# Side-chain replacements in a minibinder against PurS

An arginine in a loop of PurS, able to offer a partner its charge, its long flank and its backbone, is the most distinctive residue of the site examined here. The target is the PurS subunit of phosphoribosylformylglycinamidine synthase from Desulfurococcaceae, and the binder is a helical protein of 77 residues. All structures and outcomes are model predictions, and experiments might show different effects on binding.

Target sequence: MLYQVEVIISLKKGIRDPEAETIHKHLILRKGFDSIKSVRAGKYLLFSVDTDSPEKALEIVKTMCEKLRIYNPVIHDIEVRLSG

Starting binder: SLEAELERLLAELDRLAREAQQARRDPDRLERIRDELEAQIRQFLAEVGDEAEAQFQAAQLQEFVDSIEAQIELARQ

Backbone model:
């Protein structure tokens, strides 16, 4: 059965993100959207996983991301979740 | 080998990330750390840069280089 698994990879909160800062400070705030107080940017990956259960699909993707170093745990946060 | 070179690079990244945290807002220390990280990435690519995985990993570490550069800019204001 195919399950859709979403992965979001972004720089850790304590690490400055110049892309997100440029979007926030040099575009959003300059155009008057002052109520937007922060921006985070990241890479989005959507995997189709053929397996027996949604729990196995999550485990496969989490293991794959770690083993193949799709993200770097020193500098990145990773979010792994089912999509619909 | 790609695995050996990558393990060496990631060990250096771990050390440099801790040093960058300790540097706080010292722009001269941050510049030395940024320069060393760039040199480590360049050395890695010189050894295994013809591999697609090596290019992918180097690009991830370039994100950290860019972050340190932003930190240097802030520290010099």

That arginine is target Arg16. At the start, the binder's third helix runs past it and target Ile15, Pro18, Arg69, Ile70, Ile75 and His76, while the first helix meets Arg69, Val74 and Ile75. Each round alters the best design so far and is judged against it. Replacements are always in the binder.

## Round 1. Arg24 to Ile

Replacing Arg24 with Ile is predicted to be neutral. Neither side chain at this loop position keeps a steady contact with the target, so exchanging a charge for a branched hydrocarbon seems to matter little here. The starting design stays.

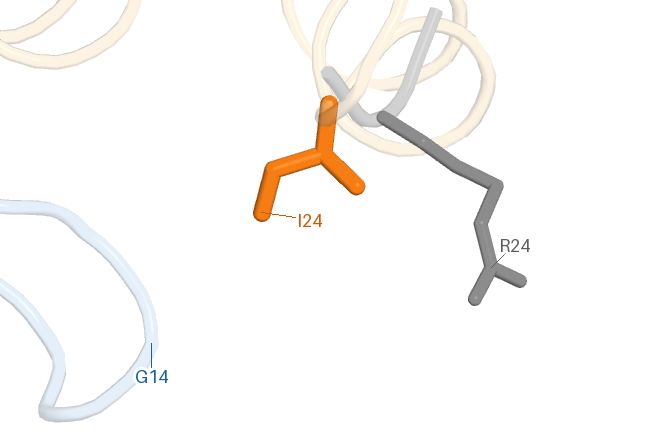
Arg24 to Ile near target Gly14, with the old side chain in gray, the new one in orange and target residues in blue, as in all close-ups. In every panel, a dashed line is a polar contact in that particular model; the text follows the consensus of the predictions, so the two can differ.

## Round 2. Leu6 to Tyr

With Leu6 changed to Tyr in the first helix, predicted affinity rises. Both residues rest against target Arg69, and a flat ring may suit an arginine better than leucine does. Binder Leu10 also gains contact with target Pro73, while binder Leu13, Phe64 and Leu74 lose their packing against target Ile75, Ile15 and Arg16, respectively, so the contacts give only a partial explanation. Tyr6 is carried forward.

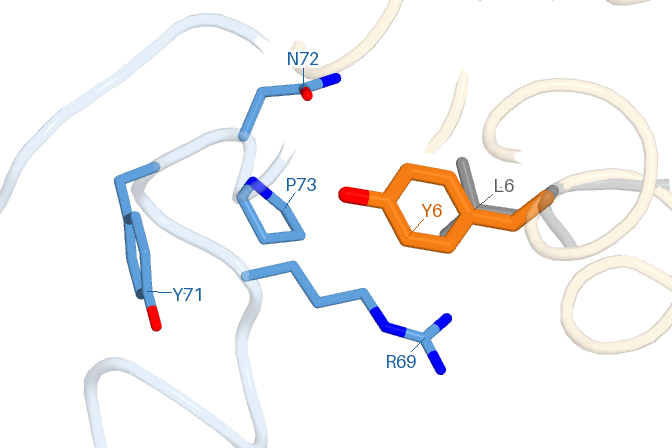
Leu6 to Tyr beside target Arg69, Tyr71, Asn72 and Pro73, with the old binder laid onto the new pose.

## Round 3. Leu61 to His

Changing Leu61 to His in the third helix is predicted to be strongly deleterious. The leucine only grazes target Asn72 and Ile75, yet the histidine variant cannot be placed on the target with confidence. So little contact does not explain the loss, though a polar ring might disturb the binder's own packing. Leu61 stays.

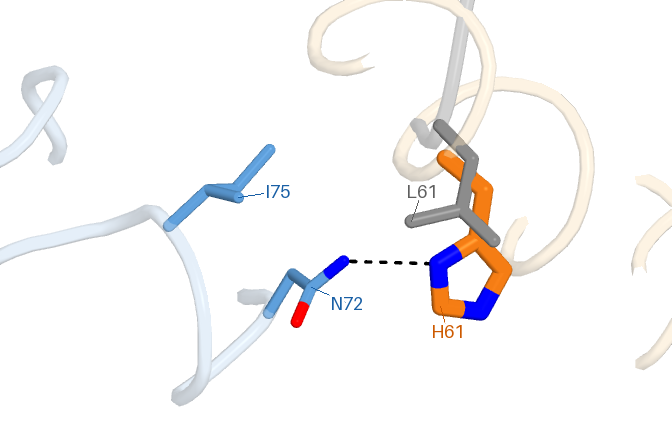
Leu61 to His with target Asn72 and Ile75.

## Round 4. Phe56 to Tyr and Gln60 to Leu

Two replacements in the third helix, Phe56 to Tyr and Gln60 to Leu, together raise predicted affinity. Gln60 donates a hydrogen bond to the backbone of target Ile70 and lies against His76. Leu60 gives up that bond but covers both Tyr71 and His76, while Tyr56 keeps the ring contact with Ile70 and bonds to its backbone. The pair appears to preserve a polar link while adding nonpolar contact, although their shares cannot be separated. Both are kept.

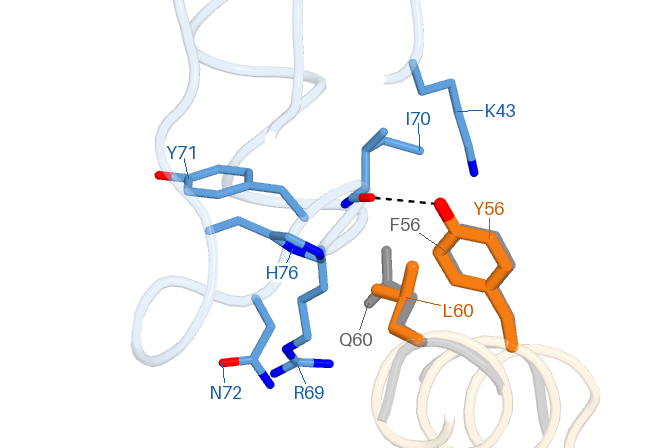
Phe56 to Tyr and Gln60 to Leu among target Lys43, Arg69, Ile70, Tyr71, Asn72 and His76.

## Round 5. Ser67 to Gln

When Ser67 becomes Gln, predicted affinity falls sharply. The serine, in the third helix, hydrogen-bonds to the backbone of target Arg16, whereas the glutamine variant has no reliable binding orientation. A bond made by so short a side chain implies a close approach, which may leave no room for a longer one. Ser67 is retained.

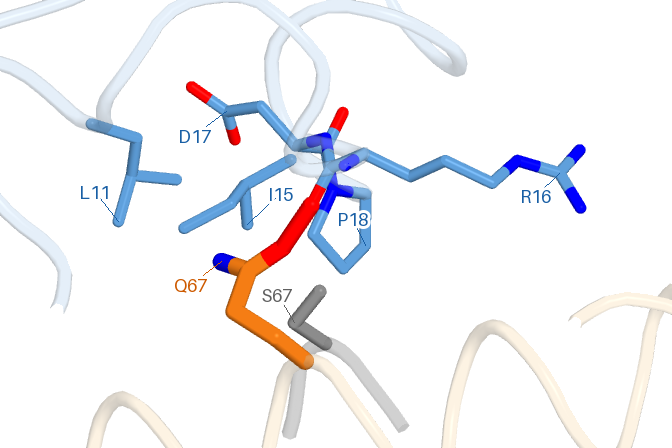
Ser67 to Gln facing target Leu11, Ile15, Arg16, Asp17 and Pro18.

## Round 6. Ala70 to Tyr

Ala70 to Tyr, one turn further along the third helix, is predicted to be beneficial. Alanine reaches only target Pro18. Tyrosine spreads across Arg16, Pro18 and Glu21 and hydrogen-bonds to Glu21, which suggests that the ring covers surface a methyl group leaves unused. Tyr70 joins the best design so far.

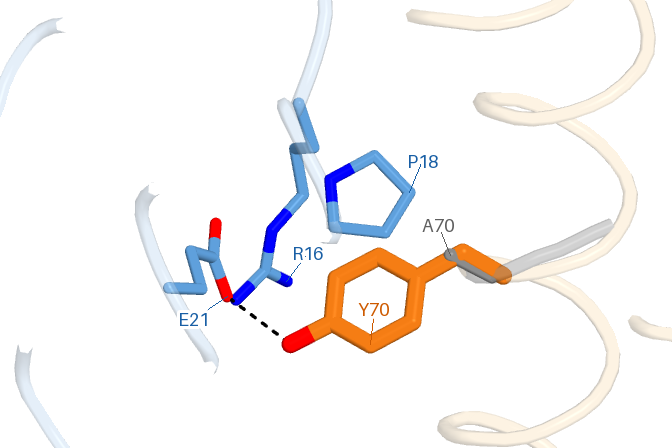
Ala70 to Tyr with target Arg16, Pro18 and Glu21.

## Round 7. Leu10 to Gln

Replacing Leu10 with Gln in the first helix leaves predicted affinity about the same. Leucine sits against target Pro73 and Val74. Glutamine keeps Val74, loses Pro73 and hydrogen-bonds to Asn72, apparently an even trade of nonpolar for polar contact. Leu10 remains.

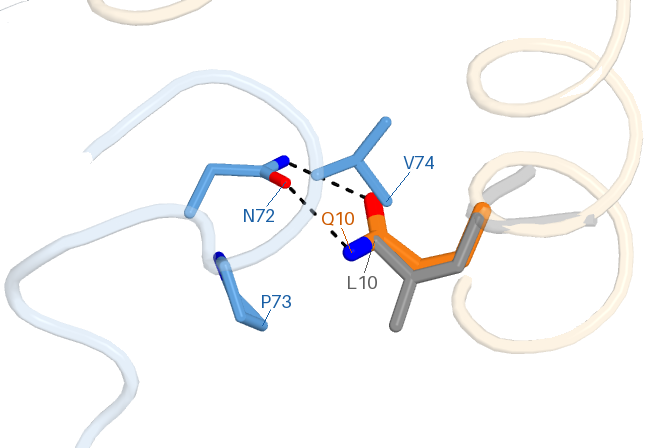
Leu10 to Gln beside target Asn72, Pro73 and Val74.

## Round 8. Glu63 to Lys and Ser67 to Asp

The combination of Glu63 to Lys and Ser67 to Asp is predicted to be severely deleterious. The original third-helix residues hydrogen-bond to target His76 and the Arg16 backbone, respectively, and without them no dependable complex emerges. Lysine reverses the charge beside His76, and aspartate brings a charge close to the target backbone. Either could be responsible, and both are discarded.

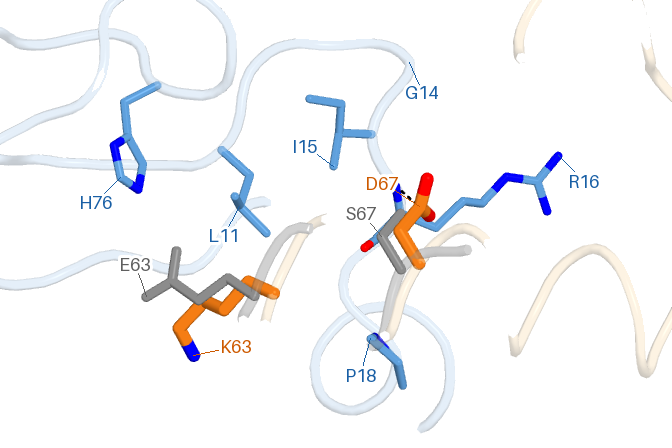
Glu63 to Lys and Ser67 to Asp near target Leu11, Gly14, Ile15, Arg16, Pro18 and His76.

## Round 9. Leu10 to Ser

Shortening Leu10 to Ser causes a large fall in predicted affinity. Where leucine covers target Pro73 and Val74, serine scarcely reaches Val74. Since glutamine is tolerated in round 7, the likely problem is length more than polarity: serine neither fills the space nor bonds to Asn72. Leu10 is kept.

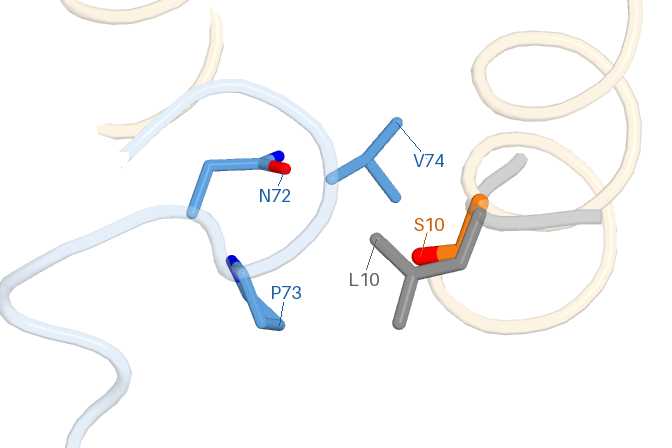
Leu10 to Ser with target Asn72, Pro73 and Val74.

## Round 10. Leu74 to Ile

Leu74 to Ile, near the end of the third helix, is predicted to be neutral. Both isomers only brush target Arg16, so the position of the branch probably has little to act on. The best design so far is unchanged.

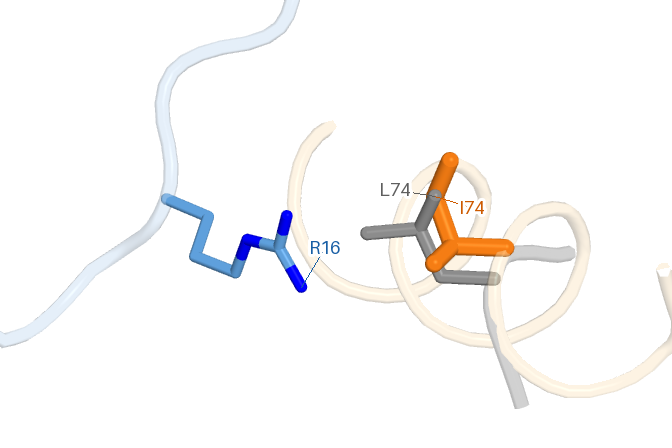
Leu74 to Ile near target Arg16.

## Round 11. Leu10 to Gln, Glu38 to Arg and Val48 to His

Predicted affinity holds about steady when Leu10 to Gln, Glu38 to Arg and Val48 to His are combined. Gln10 bonds to target Asn72 but loses the packing on Pro73 and Val74, while binder Leu13 and Phe64 regain target Ile75 and Ile15. Position 38 in the second helix and position 48 in a loop have no lasting target contact before or after. Gains and losses seem to cancel, and none of the replacements is adopted.

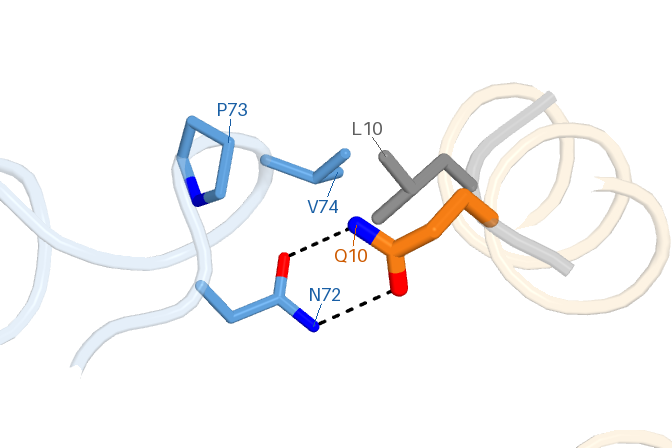
Leu10 to Gln against target Asn72, Pro73 and Val74.

## Round 12. Tyr6 to Phe, Glu63 to Gln and Gln71 to Asp

Together, Tyr6 to Phe, Glu63 to Gln and Gln71 to Asp are predicted to be beneficial. Phe6 still lies against target Arg69 and Gln63 still bonds to His76, so these contacts need neither the hydroxyl nor the charge. In the third helix, Asp71 turns simple packing against target Arg16 into a salt bridge.

Elsewhere, binder Arg24 now meets target Arg16 and bonds to the Gly14 backbone, and binder Gln57 bonds to the backbone of target Tyr71. The hydrogen bonds from binder Tyr56 to target Ile70 and from binder Tyr70 to target Glu21 disappear. The salt bridge is a plausible contributor, but no variant isolates it. All three replacements go forward.

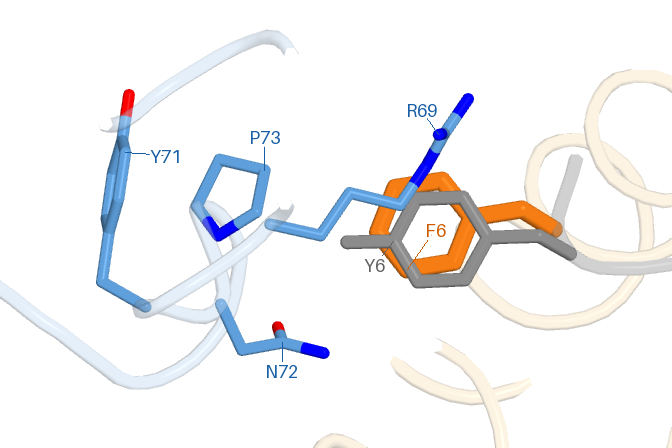
Tyr6 to Phe beside target Arg69, Tyr71, Asn72 and Pro73.

## Round 13. Leu10 to Gln

In the current design, Leu10 to Gln lowers predicted affinity. Glutamine again bonds to target Asn72, but unlike in round 7 it gives up Val74 as well as Pro73. Binder Asp14 also leaves Val74, and binder Gln57 loses its bond to the target Tyr71 backbone, though binder Tyr56 recovers its bond to target Ile70. The new bonds apparently fail to repay these losses, and Leu10 stays.

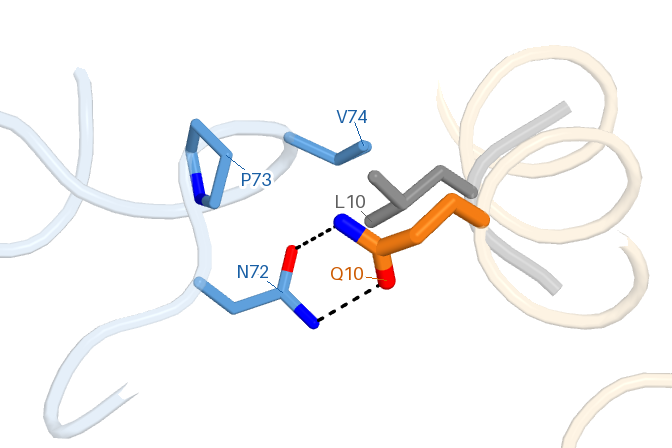
Leu10 to Gln alongside target Asn72, Pro73 and Val74.

## Round 14. Leu10 to Gln and Gln21 to His

Pairing Leu10 to Gln with Gln21 to His is predicted to be deleterious. The changes of round 13 recur, and binder Glu3 gains a salt bridge to target Arg69. In the first helix, Gln21 bonds to the backbone of target Gly14, which the less flexible His21 hardly reaches. Because Gln10 alone is already unfavorable here, the cost of the histidine is uncertain. Neither is kept.

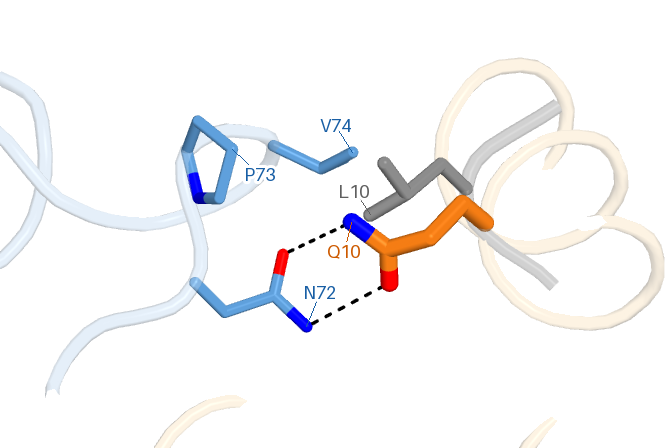
Leu10 to Gln near target Asn72, Pro73 and Val74.

## Round 15. Glu3 to Asp, Gln63 to Ser and Tyr70 to Phe

With Glu3 to Asp, Gln63 to Ser and Tyr70 to Phe, predicted affinity falls. At the start of the first helix, Asp3 forms a salt bridge with target Arg69, which Glu3 only skims. Phe70 preserves the packing on target Arg16, Pro18 and Glu21. Ser63 touches target Leu11 but drops the hydrogen bond to His76. That lost bond is a reasonable suspect, though the effects are not separated. The set is rejected.

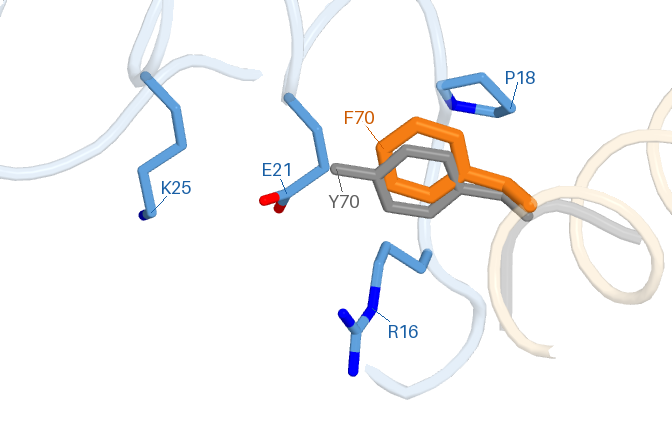
Tyr70 to Phe with target Arg16, Pro18, Glu21 and Lys25.

## Round 16. Leu74 to Ala

Trimming Leu74 to Ala makes little difference to predicted affinity. Leucine rests on target Arg16 in this design, and alanine retains only a trace of that contact. Taken with round 10, this suggests that the position is peripheral. Leu74 remains.

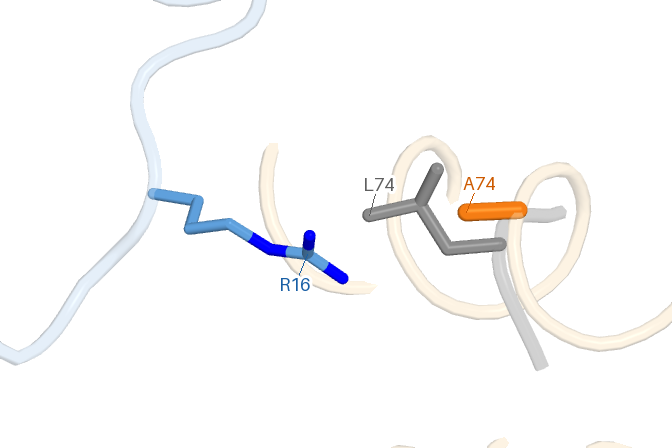
Leu74 to Ala beside target Arg16.

## Round 17. Leu10 to Gln and Gln55 to Arg

When Leu10 to Gln accompanies Gln55 to Arg, predicted affinity rises. Gln10 leaves target Pro73 but both bonds to Asn72 and stays against Val74. Binder Tyr56 regains its bond to the target Ile70 backbone, and binder Phe64 its packing on target Ile15. Binder Asp14 loses target Val74, and binder Gln57 loses bonds to target Asn72 and the Tyr71 backbone.

Only Arg55 distinguishes this variant from that of round 13, yet neither residue at this third-helix position holds a target contact. Its influence may be indirect, and the contacts do not explain it. Both replacements are carried forward.

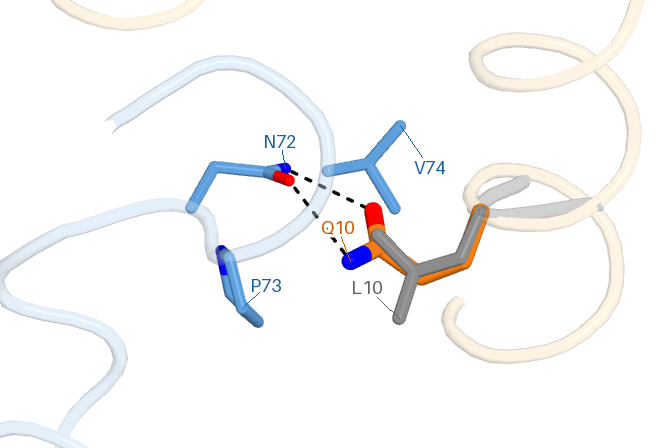
Leu10 to Gln facing target Asn72, Pro73 and Val74.

## Round 18. Phe6 to Glu, Gln21 to His and Arg24 to Trp

Introducing Phe6 to Glu, Gln21 to His and Arg24 to Trp together is predicted to be deleterious. Glu6 remains against target Arg69 and adds a salt bridge, but His21 loses the bond to the target Gly14 backbone. Trp24 makes no lasting contact, whereas Arg24 bonds to that same backbone and lies against target Arg16 despite their like charges. Releasing this target loop may outweigh the salt bridge, although losing the Phe6 ring could also matter. None is adopted.

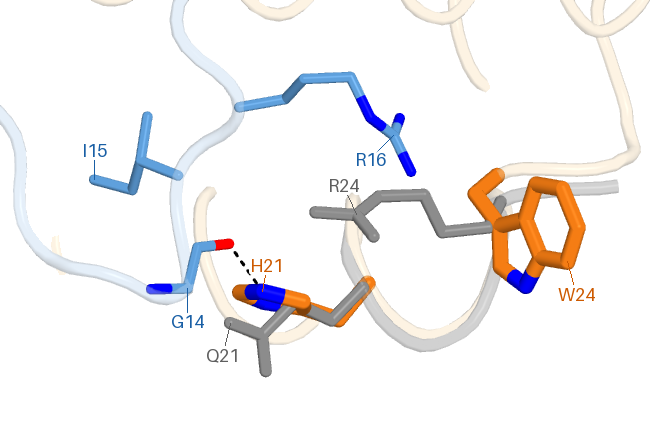
Gln21 to His and Arg24 to Trp near target Gly14, Ile15 and Arg16.

## The resulting design

The best design overall comes from round 17. It differs from the start by Phe6, Gln10, Arg55, Tyr56, Leu60, Gln63, Tyr70 and Asp71. Its predicted affinity is far higher, and its interface is modelled with confidence.

Final binder: SLEAEFERLQAELDRLAREAQQARRDPDRLERIRDELEAQIRQFLAEVGDEAEARYQAALLQQFVDSIEYDIELARQ

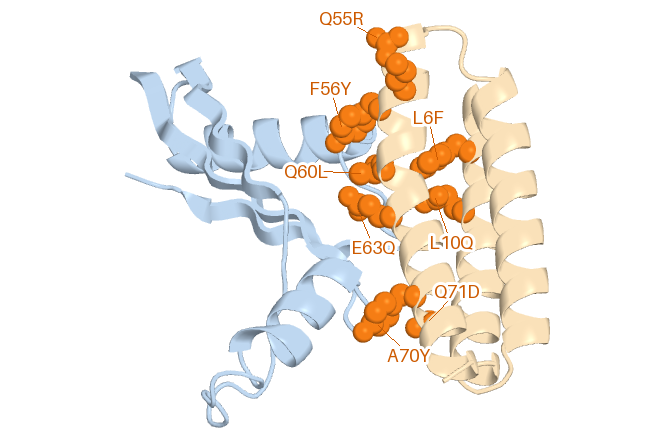
The whole final complex, with the target in pale blue, the binder in pale orange and side chains that differ from the start as orange spheres.

## What the predictions favor at this site

Around target Arg16, the predictions favor a small hydrogen-bonding serine at binder position 67 and an aromatic ring at 70 that also covers Pro18 and Glu21. The favored design adds an acid at 71, and holds the target Gly14 backbone through binder Gln21 and Arg24.

Along target Arg69 to His76, the preferred binder has a ring at position 6 against Arg69, with Tyr56 and Gln57 bonding to the target backbone. Binder Leu13, Leu60 and Phe64 supply nonpolar cover, and position 63 offers Glu or Gln to target His76. Position 10 needs enough length to reach Val74: leucine serves, while the value of glutamine depends on the rest of the binder. Position 74 is permissive.

The predictions argue most strongly against serine at 10, histidine at 61, glutamine at 67, and lysine at 63 combined with aspartate at 67. They also caution against trading away hydrogen bonds to target Gly14 or His76, since variants that do so have lower predicted affinity even when they gain a salt bridge to Arg69.